# Shaping a minibinder for an N-acetyltransferase

The target is an N-acetyltransferase, or possibly one domain of it.

Target sequence: MTQHIARHPAPRTDPHTPVRPAGEHDIAELVRLRALLFETLDGDFFTASSTGDDWRHSLATVLKEQLATDTVRILVVDGVDSLAACGFGFVEQRLPGPNRPNGLSGHVTGVVTDPAFRRRGHSRAIMRGLLDWFREREVPRVDLYASHDGEPLYRALGFVPHPDPALCGRP

Starting minibinder: PSKEELIAQLIEYLMADRDYTEKEAKEAIDIFEKNGKLDKYLEKVEEIIANGDDEELIDSLLEEINEFLEEQ

The predicted pose of the binder on its target:
């Protein structure tokens, strides 16, 4: 059995802007931050100009529902007149088994820091908040898909490669 | 640890704790070398490793680095 080792730092005062749960007033900024995430993927994504708002409107609708859902945690860091960073945590009831008696599974996605607020450790603060939330909910394991630039953060927090390959297909 | 291993670890600290992209971290390394700062920072990385990746030592180093880079 691979043991997931996470650091449990001693309590320390962090003068950075506190991480907080998102509210409905944050939806426009959450949509903006998600658009930034896709803009920073690579140049191949920018070869097709898309000015459509269909996915942004759909996202806003989904966010309104997710903010009212107790199995979803949306954490943000305030900037000056904007959001500096955000991240999403999901808890899903899956099948219980000997290695997961309660069947709960955690997933993290959408961790992004606005480039204007980068180099301040906001993504780390978001992740710590999400991991605390999963711990409170007795989620025994949390997974994510790490970008290349995000992987050092996740390794430092104790994430390890899954022993089985991830596969995806079309129904 | 070799010099290359210390550089790699400094890149890891920048990316993990301060949200640098790999490109930004490598650019910072080049700036440190050009300005004669790299060896000093790598000595601090070696001290951090010897102290089990002590969070306060990492934060102190990265804050010093941030102050230097803002002056550039």
């Amino acid at each position: 059995m691979t043991q997931h080792i996470a650091r449990h730092p001693a309590p320390r005062t962090d003068p950075h802007t506190p991480v907080r749960p998102a509210g409905e007033h944050d939806i426009a900024e959450l949509v903006r931050l998600r658009a930034l995430l896709f803009e920073t993927l690579d140049g191949d994504f920018f070869t097709a100009s898309s000015t459509g708002d269909d996915w942004r409107h759909s996202l806003a609708t989904v966010l309104k529902e997710q903010l009212a859902t107790d199995t979803v945690r949306i954490l943000v860091v305030d900037g000056v007149d904007s959001l500096a960073a955000c991240g999403f945590g999901f808890v899903e009831q899956r099948l219980p088994g000997p290695n997961r008696p309660n069947g709960l599974s955690g997933h993290v996605t959408g961790v992004v820091t606005d480039p204007a607020f980068r180099r301040r450790g906001h993504s780390r603060a978001i992740m710590r908040g999400l991991l605390d939330w999963f711990r409170e909910r007795e989620v025994p394991r949390v997974d994510l898909y790490a970008s290349h630039d995000g992987e050092p953060l996740y390794r430092a927090l104790g994430f390890v490669p899954h022993p089985d390959p991830a596969l995806c297909g079309r129904p | 640890p070799s010099k290359e291993e210390l550089i790699a670890q400094l890149i890891e600290y920048l990316m993990a704790d301060r949200d640098y992209t790999e490109k930004e971290a490598k650019e910072a390394i080049d700036i440190f070398e050009k300005n004669g700062k790299l060896d000093k920072y790598l000595e601090k990385v070696e001290e951090i490793i010897a102290n089990g990746d002590d969070e306060e030592l990492i934060d102190s180093l990265l804050e010093e680095i941030n102050e230097f880079l803002e002056e550039q």

All structures and binding effects described here come from computation, and none has been measured.

## 1. A16D and D17N

Due to A16D and D17N, in the binder's first helix, the predicted interaction is severely undermined. Ala16 rests against target Pro152, whereas Asp16 meets target Ala156 and makes a backbone hydrogen bond to Arg124. Asn17 gives up a salt bridge to that arginine. The pose shifts and binder Glu12 loses its contacts, perhaps because a carboxylate at position 16 suits this nonpolar patch poorly. The starting sequence remains the working design.

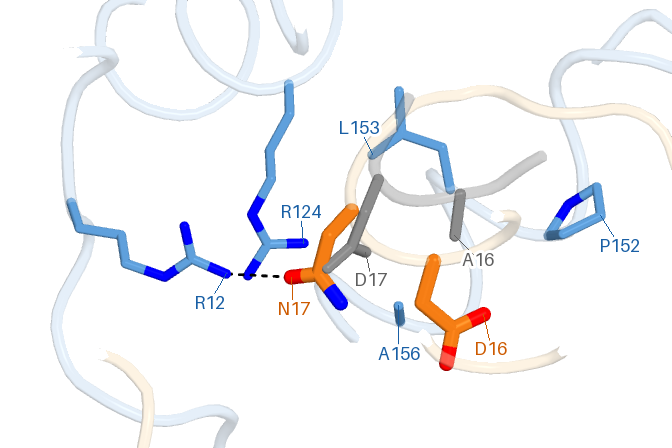
A16D and D17N near target Arg124, Pro152 and Ala156, with old side chains gray, new ones orange and target residues blue. The close-ups each come from a single predicted structure, whose polar contacts are dashed; the text follows the consensus of the predictions, so the two can differ.

## 2. Y20R, E24F and E55Q

The computed outcome of Y20R, E24F and E55Q for engagement of the target is a large loss. In the working design, Tyr20 lies against target Arg119, while Glu24 and Glu55 pair with target Arg118 and Arg128. The variant cannot be placed reliably. Removing acids and adding a base plausibly works against so arginine-rich a surface.

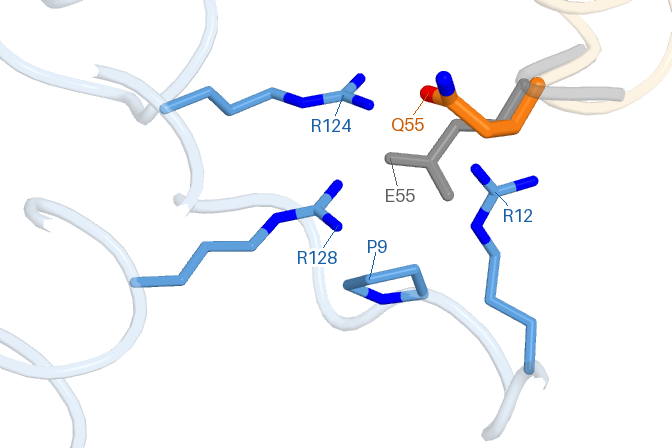
E55Q with target Arg124 and Arg128, the variant overlaid on the earlier design's pose.

## 3. E12F, M15Y and D53E

For E12F, M15Y and D53E, the model expects binding to fall sharply. Beforehand, binder Glu12 touches target Pro152 and pairs with Arg155, binder Met15 covers target Asp149 and Pro152, and binder Asp53 meets target Arg7. No dependable pose emerges afterward. A rigid tyrosine may fit poorly where flexible methionine sits, but the swaps cannot be judged separately.

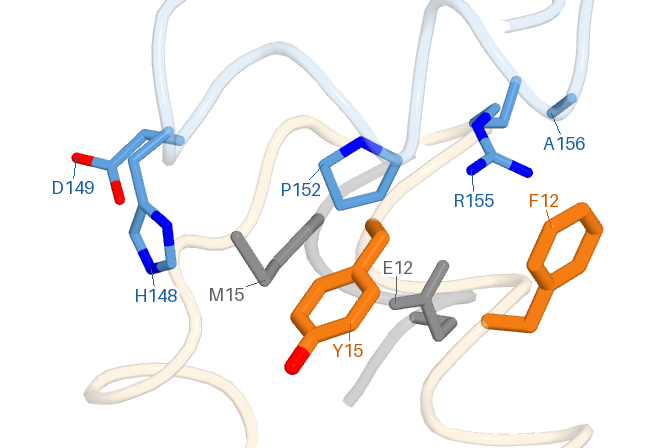
M15Y and E12F beside target Asp149, Pro152 and Arg155.

## 4. D17N, E22D and E24N

Taken together, D17N, E22D and E24N send predicted binding steeply downward. Binder Asp17 and Glu24 form salt bridges with target Arg124 and Arg118, which neutral amides cannot reproduce. Binder Glu22, in the second helix, hydrogen-bonds to target His148, and aspartate has less reach. With no trustworthy structure for the variant, these explanations remain inferences.

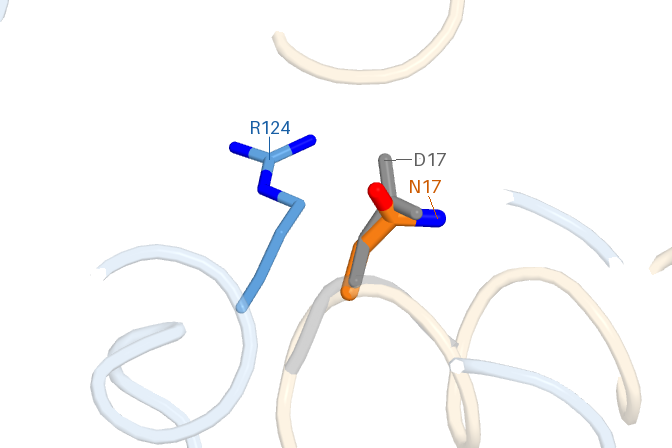
D17N and target Arg124, with the variant superimposed on the earlier design's pose.

## 5. D19L and E55K

The pair D19L and E55K is worth a look, because it greatly impairs modelled binding. Asp19, in a binder loop, hydrogen-bonds to the backbone of target His122 and Ser123, something a leucine side chain cannot do. Lys55 puts a positive charge where glutamate pairs with target Arg128. Either change could explain why the model finds no convincing arrangement.

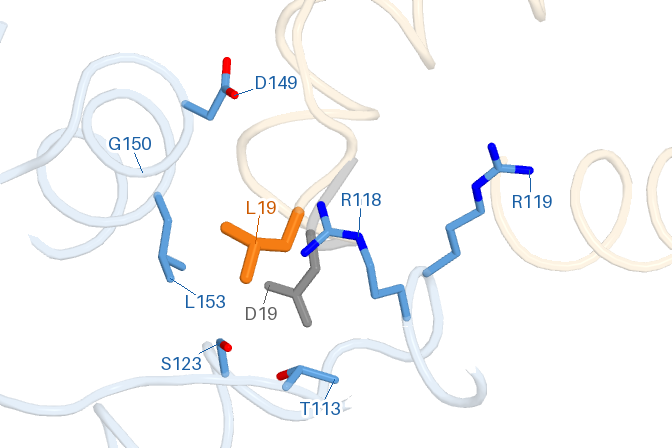
D19L among target Thr113, Arg118, Arg119 and Ser123.

## 6. R18H and T21K

With R18H and T21K, the prediction is weaker binding than for the working design. Binder His18 keeps the original backbone pairing with target Arg119 and adds a hydrogen bond there. Binder Lys21 still touches target Asp149 but brings its positive charge near Arg118. That repulsion may contribute to a shifted pose, in which binder Asp19 no longer rests against target Gly121. No swap so far is kept.

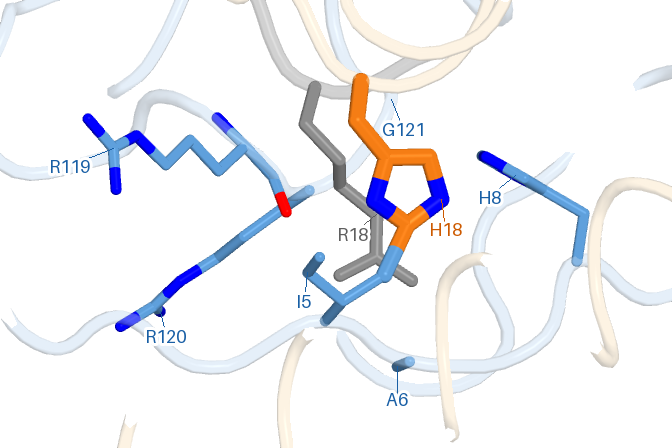
R18H beside target Arg119, Arg120 and Gly121.

## 7. D17G, I65V and E70D

Due to D17G, I65V and E70D, the modelled interaction is reinforced. Gly17 surrenders the salt bridge to target Arg124, so that pairing appears dispensable. In the binder's fourth helix, Asp70 gains a salt bridge to target Arg120, and the unchanged Asn66 now hydrogen-bonds to the backbone of target Arg119. Position 65 makes no lasting contact in either form. The new contacts may outweigh the lost one, and all three swaps enter the working design.

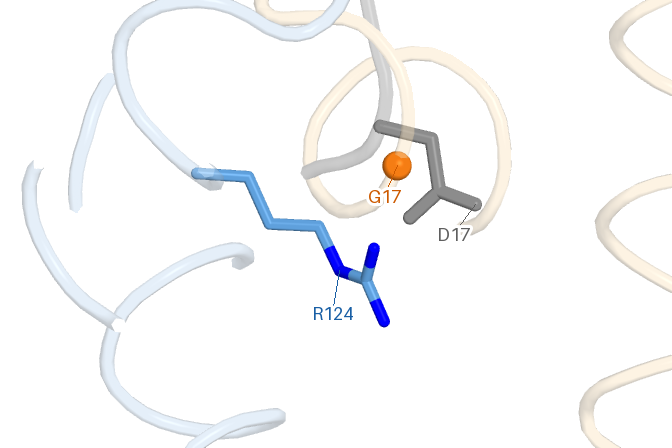
D17G next to target Arg124.

## 8. E12F and E63D

The predicted outcome of E12F and E63D is improved engagement. Binder Phe12 trades a salt bridge with target Arg155 for a seat across Pro152 and Ala156, a nonpolar surface suited to an aromatic ring. The shorter Asp63 loses a hydrogen bond to target Thr13. Meanwhile, target Arg124 gains a salt bridge with binder Asp59, though it also nears binder Arg18. Both swaps are kept, and the result suggests that Phe12 alone does not explain step 3.

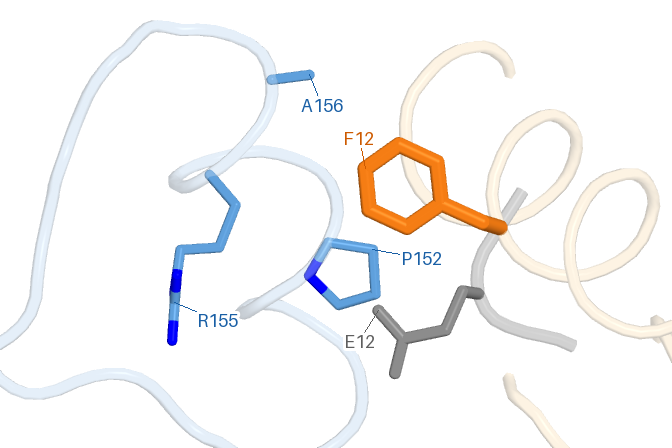
E12F with target Pro152, Arg155 and Ala156.

## 9. M15H, D19N and E22L

For M15H, D19N and E22L, binding is expected to drop far below that of the working design. Binder Asp19 now hydrogen-bonds to the backbone of target Gly121, His122 and Ser123 at the start of a helix, where a negative charge is generally favorable. Asparagine lacks that charge, Leu22 cannot offer a side-chain hydrogen bond to target His148, and His15 brings polarity toward target Pro152. The variant's pose is too uncertain to show which matters most.

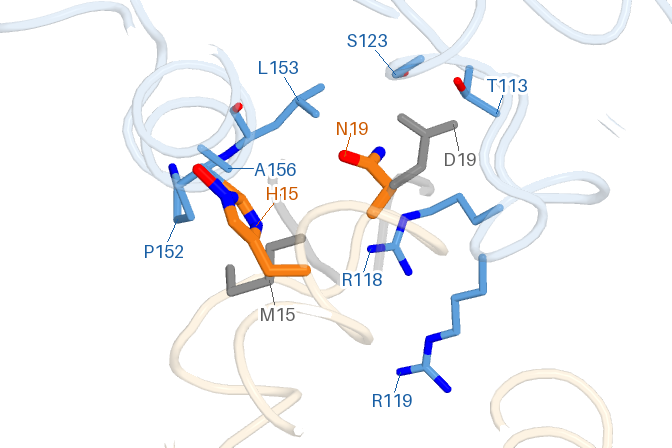
D19N and M15H with target Arg118, Ser123 and Pro152.

## 10. L14M, E24D and S60P

Taken together, L14M, E24D and S60P move predicted binding upward. Binder positions 14 and 60 have no steady partner on the target before or after, and Asp24 loses the salt bridge that glutamate makes with target Arg118. The contacts do not explain this gain. All three swaps carry forward, including a proline in the fourth helix.

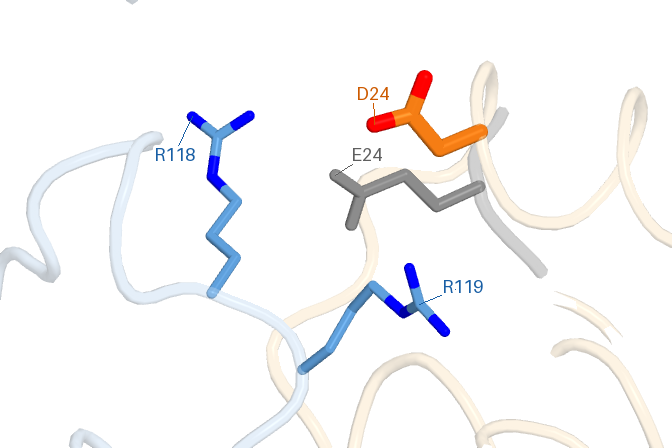
E24D near target Arg118 and Arg119.

## 11. I48A, D59N and P60A

The set I48A, D59N and P60A merits attention, because it impairs computed binding. Binder Asn59 loses the salt bridge to target Arg124 and only grazes target Asp14. This is the most visible explanation, although positions 48 and 60, which lack steady target contacts, could act through the binder's fold. The working design stands.

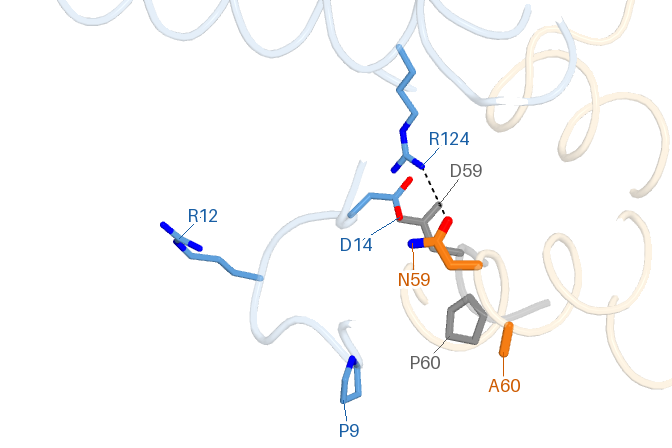
D59N and P60A with target Asp14 and Arg124.

## 12. A16L, D63R and L69E

With A16L, D63R and L69E, the prediction is much weaker binding than for the working design. Leucine may crowd the place where binder Ala16 meets target Pro152. Arg63 replaces an acid lying against target Thr13, adding positive charge near a basic surface, and Glu69 replaces a leucine that only brushes target Arg119. No reliable complex is available to separate these effects.

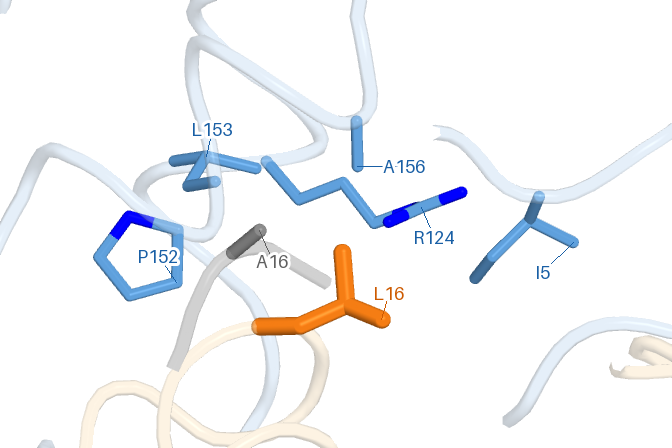
A16L amid target Arg124, Pro152, Leu153 and Ala156.

## 13. A16Y, D19L and E55V

Due to A16Y, D19L and E55V, the computed interaction is badly undermined. Tyr16 adds bulk beside target Pro152, and Leu19 removes the carboxylate that holds the target backbone from Gly121 to Ser123. Val55 removes an acid that by now bridges target Arg124 and Arg128. Each is a plausible liability, and the variant has no well-defined placement.

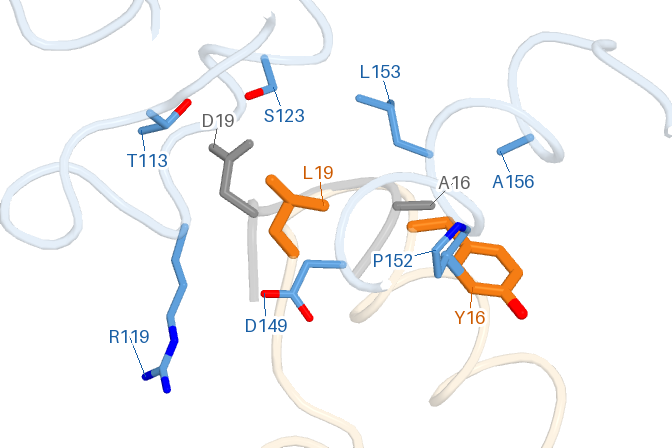
D19L and A16Y with target Ser123, Pro152 and Leu153.

## 14. A16L, D59I and L69I

The modelled outcome of A16L, D59I and L69I is a large loss of engagement. Ile69 is a conservative change at a marginal contact with target Arg119. Suspicion therefore falls on the enlarged binder residue 16 and on Ile59, which cannot form a salt bridge with target Arg124, though the pose is again unresolved.

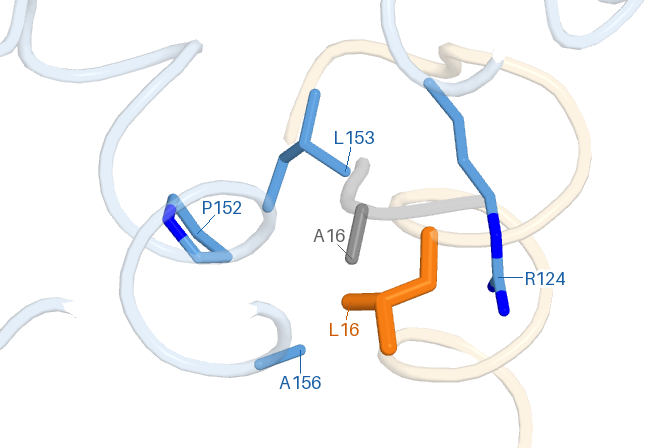
A16L with target Arg124, Pro152, Leu153 and Ala156.

## 15. M15F, T21Q and N66E

For M15F, T21Q and N66E, the model expects binding to fall steeply. Binder Met15 and Thr21 both lie against target Asp149, and their larger replacements may not fit. Binder Asn66 hydrogen-bonds to the backbone of target Arg119, a role glutamate may not fill. As in step 3, a variant with an aromatic residue 15 cannot be positioned with confidence.

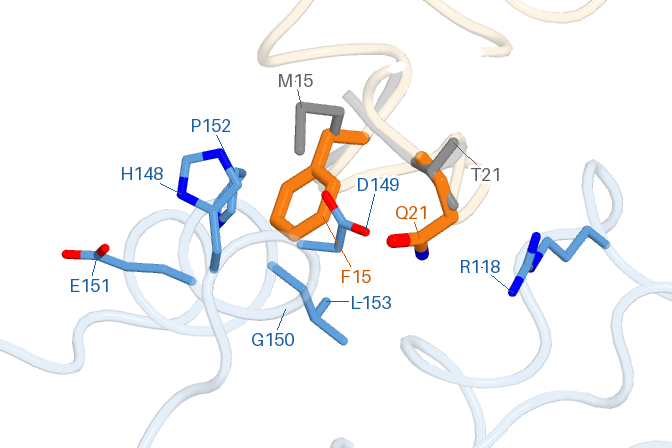
M15F and T21Q near target Asp149 and Pro152, the variant overlaid on the earlier design's pose.

## 16. F12M, A16Y and E22D

Taken together, F12M, A16Y and E22D drive predicted binding sharply downward. Binder Met12 retains target Pro152 but loses the ring's contacts with Arg155 and Ala156. Binder Asp22 preserves the hydrogen bonds to target His148 and Asp149. Tyr16 reaches target Arg124, Leu153 and Ala156 and hydrogen-bonds to Arg128, but leaves Pro152. These added contacts do not rescue the variant, which suggests that a close fit around target Pro152 matters more.

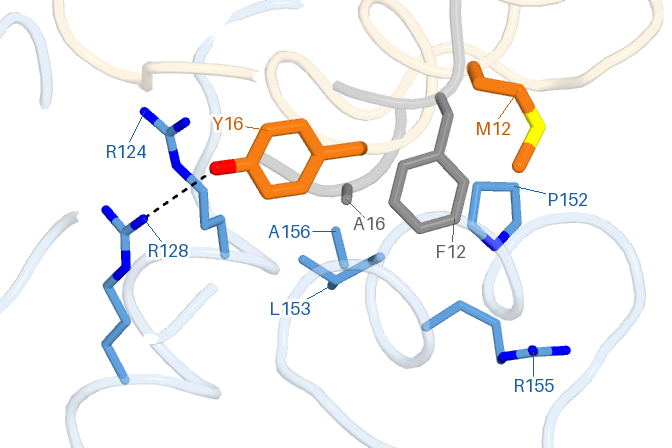
A16Y and F12M with target Arg124, Arg128, Pro152 and Ala156.

## 17. G17D, D63E and D70E

The set G17D, D63E and D70E is instructive, because restoring these starting residues greatly impairs predicted binding. Binder Asp17 pairs with target Arg7 and Arg124, but binder Glu55 loses Arg124 and binder Asp19 loses target Gly121. The longer Glu63 and Glu70 let go of target Thr13 and Arg119, respectively. An acid at position 17 may compete for Arg124 and disturb the wider network, though its effect is not isolated.

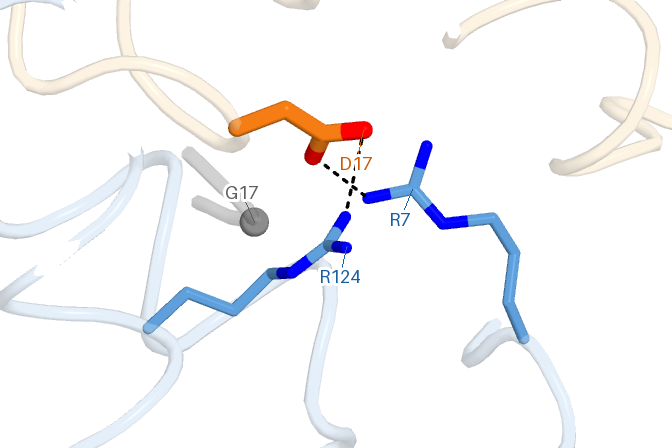
G17D with target Arg7 and Arg124.

## 18. F12I and D59F

With F12I and D59F, the prediction is weaker binding than for the working design. Binder Ile12 merely skims target Pro152, where phenylalanine spans Pro152, Arg155 and Ala156. Binder Phe59 leans on target Arg124 without the former charge pairing, and binder Glu55 loses its bridge to target Arg128. Both lost coverage and lost salt bridges probably contribute, and neither swap is kept.

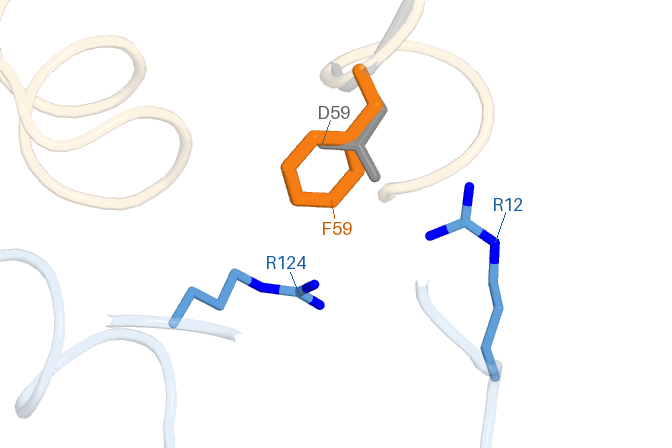
D59F with target Arg12 and Arg124, the old binder overlaid on the new pose.

## What the predictions favor

The best design is the one reached in step 10. It carries E12F, L14M, D17G, E24D, S60P, E63D, I65V and E70D, has a confidently modelled interface, and is predicted to bind far better than the start.

Final minibinder: PSKEELIAQLIFYMMAGRDYTEKDAKEAIDIFEKNGKLDKYLEKVEEIIANGDDEELIDPLLDEVNEFLDEQ

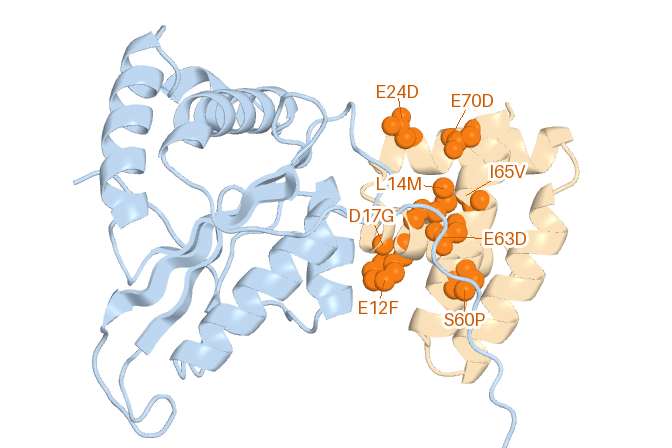
The whole final complex, with the target pale blue, the binder pale orange and side chains that differ from the start as orange spheres.

Against the target helix bearing Pro152 and Ala156, the predictions favor a closely fitted nonpolar face on the binder: an aromatic Phe12, a flexible Met15 and a small Ala16, followed by Gly17.

For the target stretch from Arg119 to Ser123, they favor hydrogen bonds to the backbone, made by the carboxylate of binder Asp19, the backbone of Arg18, and Asn66. Binder Tyr20 lies along target Arg119, while binder Thr21 and Glu22 engage the target's His148 and Asp149 region.

Toward the target's arginines, they favor acids along the binder's fourth helix. Glu55 pairs with target Arg124 and Arg128, Asp59 with Arg124, and Asp70 with Arg119. Placement seems to matter, since improved designs give up the salt bridges from binder positions 17 and 24.

The changes to avoid in the binder are enlarging Ala16, putting a ring at position 15, removing the charge at 19, 55 or 59, and adding positive charge near the target's arginines. Every variant with such a change fares worse in the predictions, although each carries other swaps too, so these lessons rest on recurring patterns.